Designing an antibody against a 4Fe-4S dicluster protein

Our target is a 4Fe-4S dicluster domain-containing protein. The site we are looking at is built mostly from helices and loops, with hydrophobic side chains set among cysteines and glycines.

Here is the target sequence: MASKYSFIIKVDEEKCKGCGLCIGFCPQGVLVISPRRNSKGYHPVEARFQEKCTGCLNCITICPDVAITIYRKISLDREKVKV

And here is the starting antibody Fv: VH: QVQLQQSGPGLVKPSGTLSLTCAVSGASISSPAWWSWVRQSPGRGLEWIGGINPLGNANYSPSLKSRVTMSVDQPKNQFSLHLTSVTAADTAVYYCARYDRLRQYWGQGTLVTVSS VL: DIQLTQSPSSLSVSVGDRVTITCRASQAIGNMLAWYQQKPGKAPKLLLYAASNLQSGVPSRFSGSGSGTDFTLTISSLQPEDFATYYCQHYSYTIFFGGGTKVEIK

The predicted pose of the binder on its target:
Amino acid sequence: MASKYSFIIKVDEEKCKGCGLCIGFCPQGVLVISPRRNSKGYHPVEARFQEKCTGCLNCITICPDVAITIYRKISLDREKVKV
Amino acid sequence: QVQLQQSGPGLVKPSGTLSLTCAVSGASISSPAWWSWVRQSPGRGLEWIGGINPLGNANYSPSLKSRVTMSVDQPKNQFSLHLTSVTAADTAVYYCARYDRLRQYWGQGTLVTVSS
Amino acid sequence: DIQLTQSPSSLSVSVGDRVTITCRASQAIGNMLAWYQQKPGKAPKLLLYAASNLQSGVPSRFSGSGSGTDFTLTISSLQPEDFATYYCQHYSYTIFFGGGTKVEIK
């Protein structure tokens, strides 16, 4: 089984305030500001280009809202990558 | 508390290689952080050089990418900057920095002069 | 590459003055702009990120506004410790600093 995505970035859209730091620190360009608005009126980031993620952990490291989790896909399951 | 101590020669000959090291105390180099270098020339403002994460993945300023490499030395708890083929335009105060979310820790700065 | 142009390059002002510094990006960068303060012989200090968010410990007299290409840093009532050079910095896919604005005593 060949996985199209080795890593999956999940953004907690209610925690994210849309500061964009994770976008600037992602060397692969995975993250963008979404057009959606969360309950607090912010436009959270989204992982629009998941296929480009290499699992470098920069986005988790820089996020001031602690809104980002990365999972490593192994076969049919996925494993949360420790920060 | 986290402290960054810079070391390296303050004088480099033209066409040589500028090499600086940043020793980290109060945190492991393997901890989640962005390890960065920034310089400031006397007649110019601040210039971001690049950064490296604990896994060794680096991102470099486009203007310096062809001449710069960065590395992490986990046993020594240090990260380093190498800039090749230097000229007088590379004379600057060089800073290392650690970015942990919004917390920023900076080294003391090292003036590096490129002169014969 | 996205260029940042700061204006003015320097200001001569008095304590208590309202200070306004502008930063213009050559392309839209959303809110991905930070402001730094630097005093002579010291490393830069982060003041604001995401155009308008104050960093912890920064006095409320500092504020930021703008999005897209045009950004402003405002000091509502300048204090003696605010004489410094101020830099804008974008972090849209790469990191780039503006040329700086020196705020000095009149």

HC and LC mark the antibody's heavy and light chains, and numbering runs sequentially along each chain. Every structure and every verdict on binding comes from computation, not measurement. Each design is made from, and compared with, the current lead, initially the starting antibody.

1. We begin with LC Tyr49Asn, which is predicted to weaken binding. This framework tyrosine rests against target Cys19, and a small, polar asparagine may be unable to replace that contact. The variant cannot be placed reliably, so its contacts are unknown. We keep tyrosine.

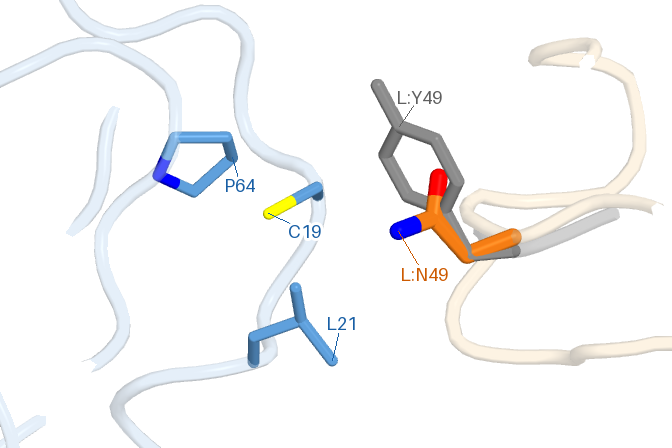
LC Tyr49Asn near target Cys19, Leu21 and Pro64, with the old side chain gray, the new one orange and target residues blue. Dashes in these pictures mark polar contacts in a single prediction; the text counts only contacts that most of the models share.

2. HC Asp100Leu/Arg101Ile with LC Ile95Glu is expected to hurt badly. In CDR-H3, Asp100 only grazes target Thr61, but Arg101 lies against target Ile62 and hydrogen-bonds to the backbone of Thr61 and Cys63. LC Ile95 has no steady contact. Losing arginine is a plausible cause, but no dependable pose emerges and the changes cannot be separated. The current lead stays.

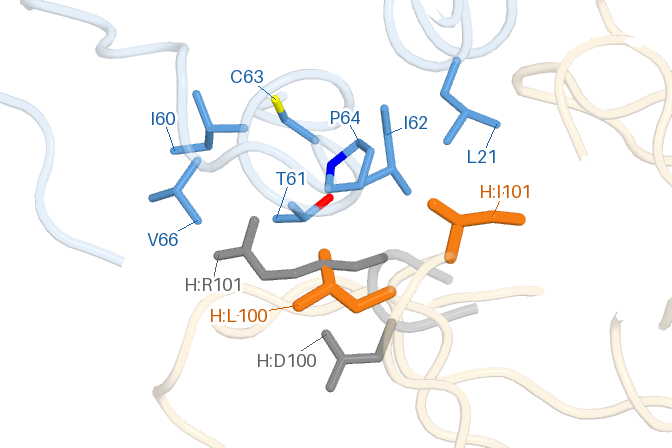
HC Asp100Leu/Arg101Ile beside target Thr61, Ile62 and Cys63.

3. With HC Asp100Ser/Arg101Met and LC Tyr91Asp, predicted binding is reduced. HC Ser100 remains peripheral, while Met101 touches target Leu21 and Ile62 without arginine's hydrogen bonds. In CDR-L3, Asp91 keeps target Leu21 but loses tyrosine's contact with Gly20 and its bond to the Cys19 backbone. The antibody shifts, and new bonds to target Gly24 apparently fail to compensate. Nothing carries forward.

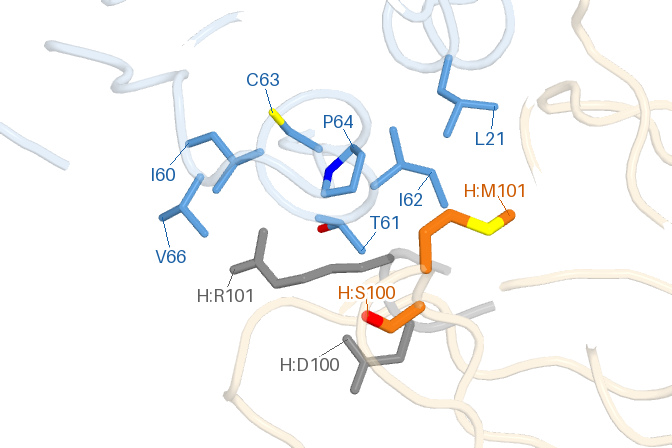
HC Asp100Ser/Arg101Met with target Leu21, Thr61 and Ile62.

4. HC Leu55Tyr/Arg101Tyr with LC Met32Val is predicted to be strongly deleterious. Besides replacing the arginine, this alters CDR-H2 Leu55, which touches target Cys56, and CDR-L1 Met32, which covers target Gly20 and Ile23. Without a trustworthy pose, we cannot apportion the damage, and we drop the design.

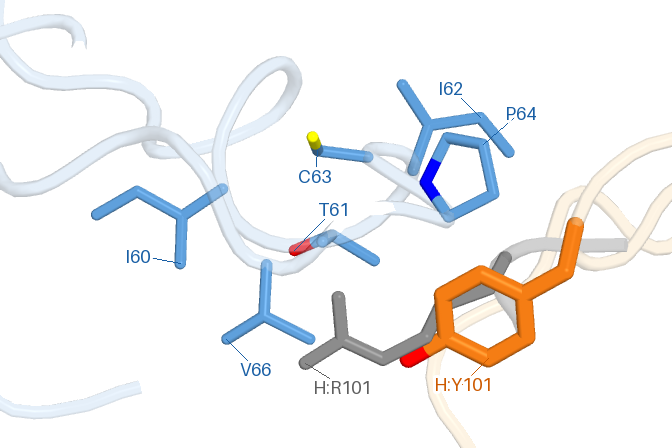
HC Arg101Tyr beside target Ile60 through Pro64.

5. LC Ile95Leu is expected to help. Isoleucine at this CDR-L3 position makes no lasting contact, whereas leucine reaches target Phe25. The two have the same size and similar hydrophobicity, so the difference in branching probably lets leucine meet the ring. This becomes the current lead.

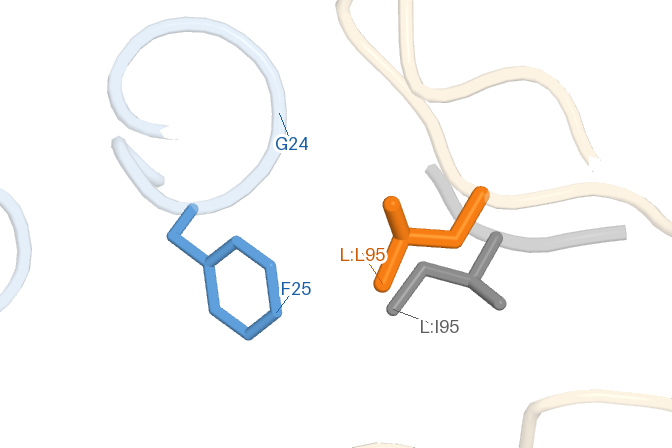
LC Ile95Leu with target Gly24 and Phe25.

6. For HC Leu102Phe, predicted binding is reduced. The CDR-H3 leucine sits against target Pro64, while phenylalanine finds no stable partner. Elsewhere, HC Asn53 gains packing with target Cys56, and LC Tyr93 leaves target Ile23. The larger, flat ring seems to fit poorly here, so leucine stays.

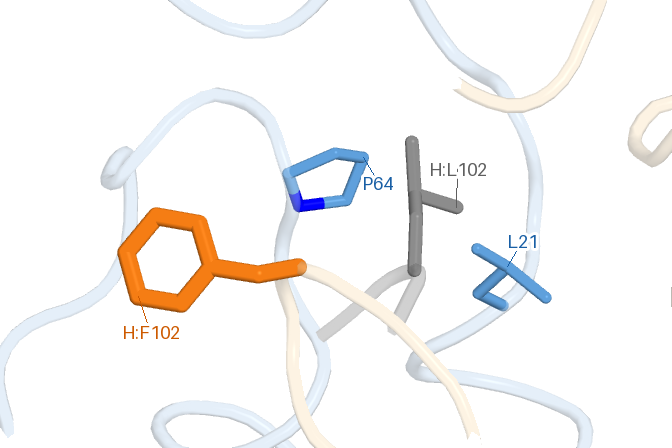
HC Leu102Phe with target Leu21 and Pro64.

7. LC Tyr91Leu is predicted to weaken binding greatly. In the current lead, this tyrosine lies across target Cys19, Gly20 and Leu21, hydrogen-bonds to the Cys19 backbone, and pairs its own backbone with that of Gly24. Leucine retains only the Leu21 contact. This stretch appears to reward a broad ring with a hydrogen-bonding group, and we keep tyrosine.

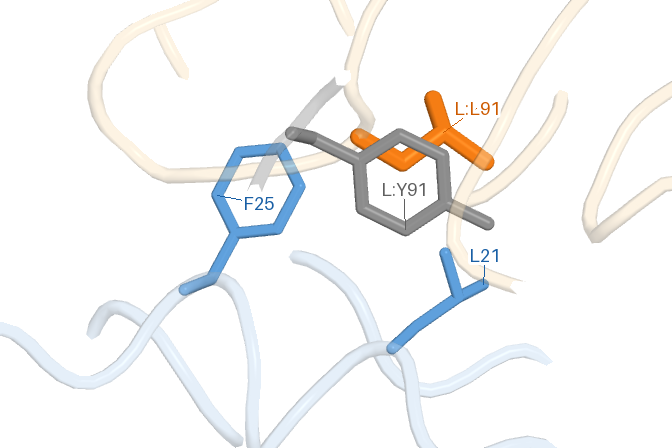
LC Tyr91Leu near target Leu21 and Phe25, with the old antibody overlaid on the new pose.

8. HC Ile29Val with LC Tyr91Leu/Leu95Ile is expected to hurt severely. HC position 29, in CDR-H1, has no steady contact either way. LC Leu91 touches target Leu21 and Phe25 but lacks tyrosine's bonds, and LC Ile95 lets go of Phe25. The pose shifts, and HC Asn53 and Arg101 lose hydrogen bonds. Designs 5 and 7 make both LC changes suspect, and the current lead stands.

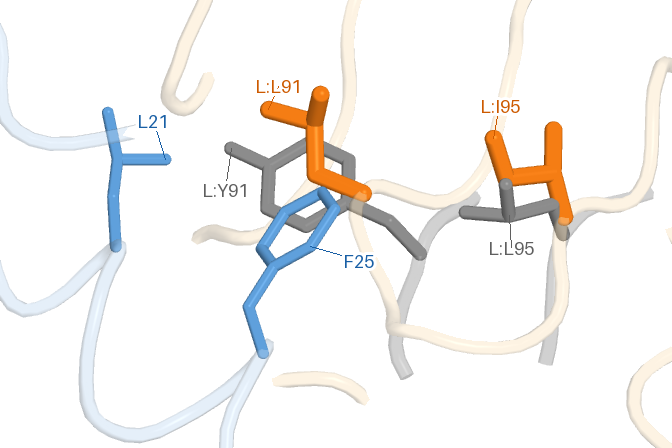
LC Tyr91Leu/Leu95Ile near target Leu21 and Phe25, with the old antibody overlaid on the new pose.

9. LC Tyr93Leu is predicted to be deleterious. This CDR-L3 position trades target Ile23 for contact with Pro27 and a backbone bond to Gly24, while HC Arg101 loses a bond to target Ile60. The new contacts seem to be worth less than the old, so we retain tyrosine.

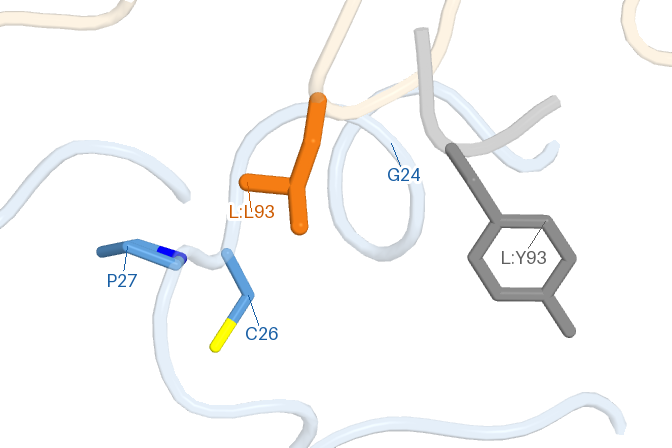
LC Tyr93Leu near target Gly24, Cys26 and Pro27, with the old antibody overlaid on the new pose.

10. With HC Arg101Ile alone, predicted binding is sharply reduced. Arginine in the current lead bonds to the backbone of target Ile60, Thr61 and Cys63 and leans on Ile62. The variant has no reliable placement, but short, branched isoleucine plausibly lacks the necessary reach and polar tip. Here the loss belongs to this one change, and arginine stays.

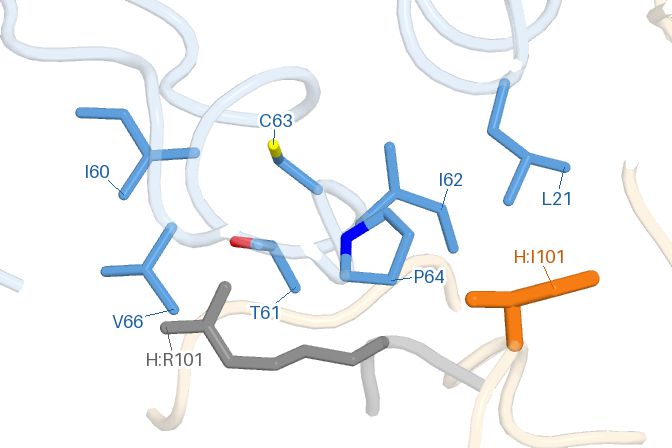
HC Arg101Ile near target Ile60 through Pro64, with the variant overlaid on the earlier pose.

11. HC Trp34Tyr is predicted to strengthen binding. Both aromatic residues at this CDR-H1 position contact target Phe25 and Asn58, so the contacts alone do not explain the gain. We take this as the current lead.

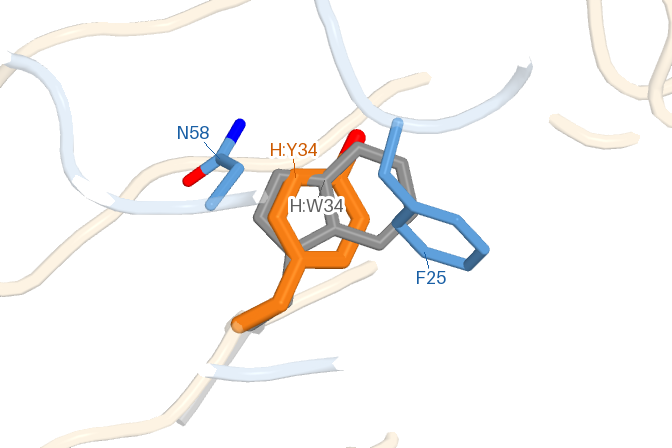
HC Trp34Tyr with target Phe25 and Asn58.

12. HC Tyr34Lys/Asn59Phe/Tyr99Pro is expected to hurt greatly. HC Tyr34 and CDR-H3 Tyr99 both meet target Phe25, with Tyr99 also touching target Ile62, while CDR-H2 Asn59 touches target Pro27. Removing both rings probably strips away hydrophobic packing, and proline may distort the loop, though there is no credible pose to check. We discard these changes.

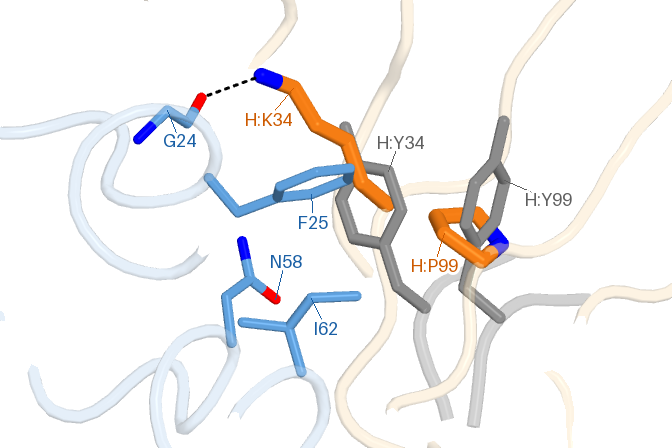
HC Tyr34Lys/Tyr99Pro with target Phe25, Asn58 and Ile62.

13. For HC Tyr99Arg/Arg101Tyr with LC Met32Thr, predicted binding is greatly reduced. The design puts a charge where tyrosine meets target Phe25 and Ile62, removes the arginine beside target Cys63 and Val66, and shortens the side chain over target Gly20 and Ile23. Any of these could matter, and the new arrangement is uncertain. The current lead holds.

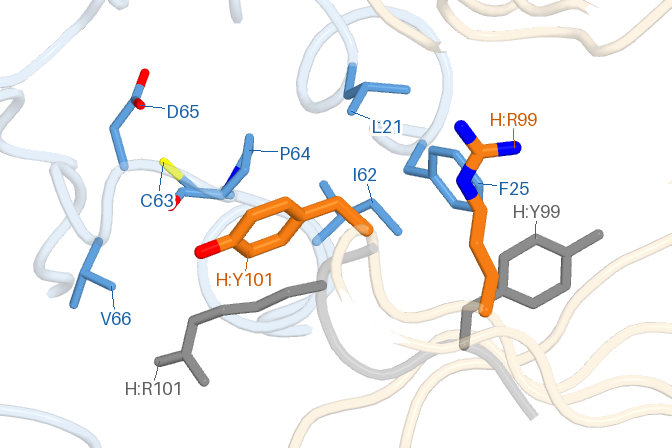
HC Tyr99Arg/Arg101Tyr near target Phe25, Ile62, Cys63 and Val66, with the variant overlaid on the earlier pose.

14. HC Asp100Tyr with LC Gln55Gly/Ser92His is predicted to be beneficial. HC position 100 still only brushes target Thr61, and the LC positions, in CDR-L2 and CDR-L3, make no steady contact before or after. LC Tyr49 gains target Leu21, while HC Arg101 loses its packing with target Ile62 and its bond to Cys63. The benefit may be indirect, and no single change can claim it. All three enter the current lead.

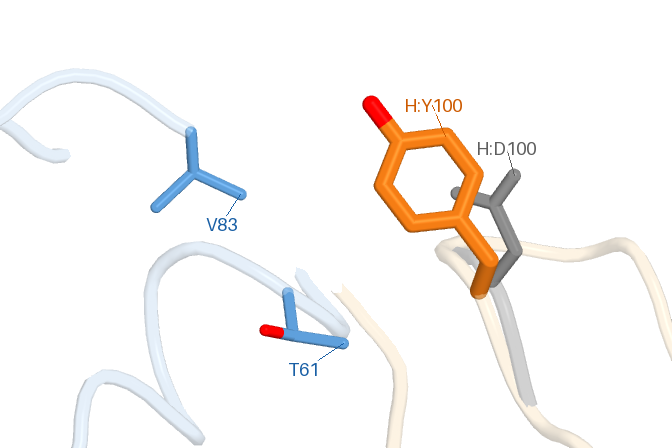
HC Asp100Tyr with target Thr61 and Val83.

15. HC Asn53Ile/Leu55Ile/Tyr100Gly is predicted to weaken binding severely. In CDR-H2, position 53 exchanges a hydrogen bond to the target Cys56 backbone for packing against Leu57 and Asn58. HC Ile55 keeps target Leu57 but loses Cys56, and HC Gly100 scarcely reaches the target. Losing the Cys56 contacts may be responsible, or glycine may loosen CDR-H3. We keep none of these changes.

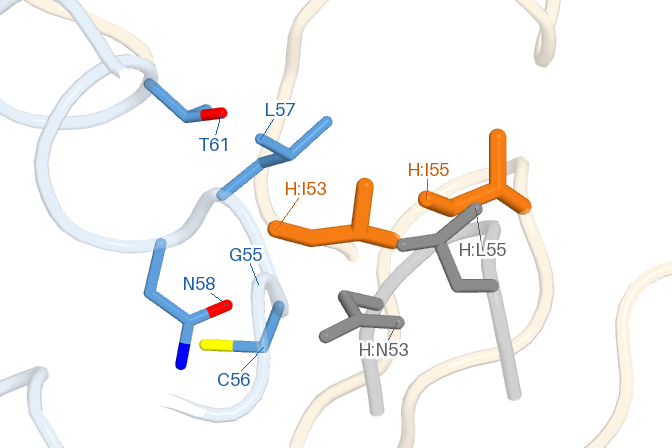
HC Asn53Ile/Leu55Ile with target Cys56, Leu57 and Asn58.

The best overall is design 14, carrying HC Trp34Tyr/Asp100Tyr and LC Gln55Gly/Ser92His/Ile95Leu. Its predicted binding is greatly improved over the start, and its interface is modelled with confidence.

Here is its sequence: VH: QVQLQQSGPGLVKPSGTLSLTCAVSGASISSPAYWSWVRQSPGRGLEWIGGINPLGNANYSPSLKSRVTMSVDQPKNQFSLHLTSVTAADTAVYYCARYYRLRQYWGQGTLVTVSS VL: DIQLTQSPSSLSVSVGDRVTITCRASQAIGNMLAWYQQKPGKAPKLLLYAASNLGSGVPSRFSGSGSGTDFTLTISSLQPEDFATYYCQHYHYTLFFGGGTKVEIK

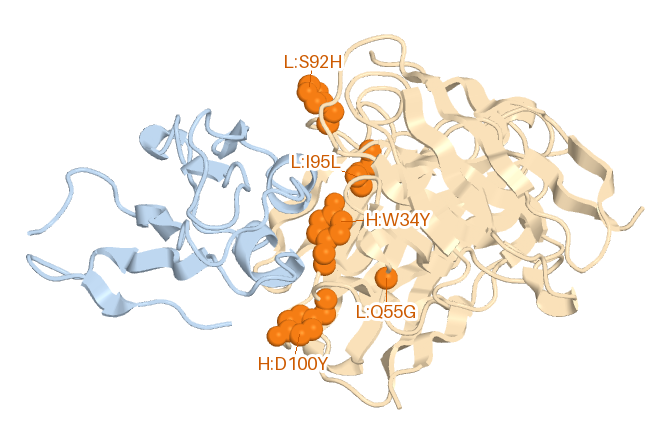
The final complex, with the target pale blue, the antibody pale orange and side chains that differ from the start as orange spheres.

So what does this target want? Around target Phe25, the predictions favor aromatic and aliphatic packing: tyrosine over tryptophan at HC 34 and leucine over isoleucine at LC 95, alongside HC Tyr99. Along exposed target backbone, they favor residues that can hydrogen-bond: LC Tyr91 at Cys19 and Gly24, HC Arg101 around Thr61 and, less certainly, HC Asn53 at Cys56. They also favor keeping LC Tyr49 against target Cys19, LC Tyr93 against target Ile23 and HC Leu102 against target Pro64. HC Tyr100 with LC Gly55 and His92 is supported only as a set.

Above all, the predictions argue against swapping HC Arg101 or LC Tyr91 for a simple branched hydrophobic residue. They also discourage phenylalanine at HC 102, asparagine at LC 49, leucine at LC 93, and combinations that replace the rings facing target Phe25 with charged residues or proline.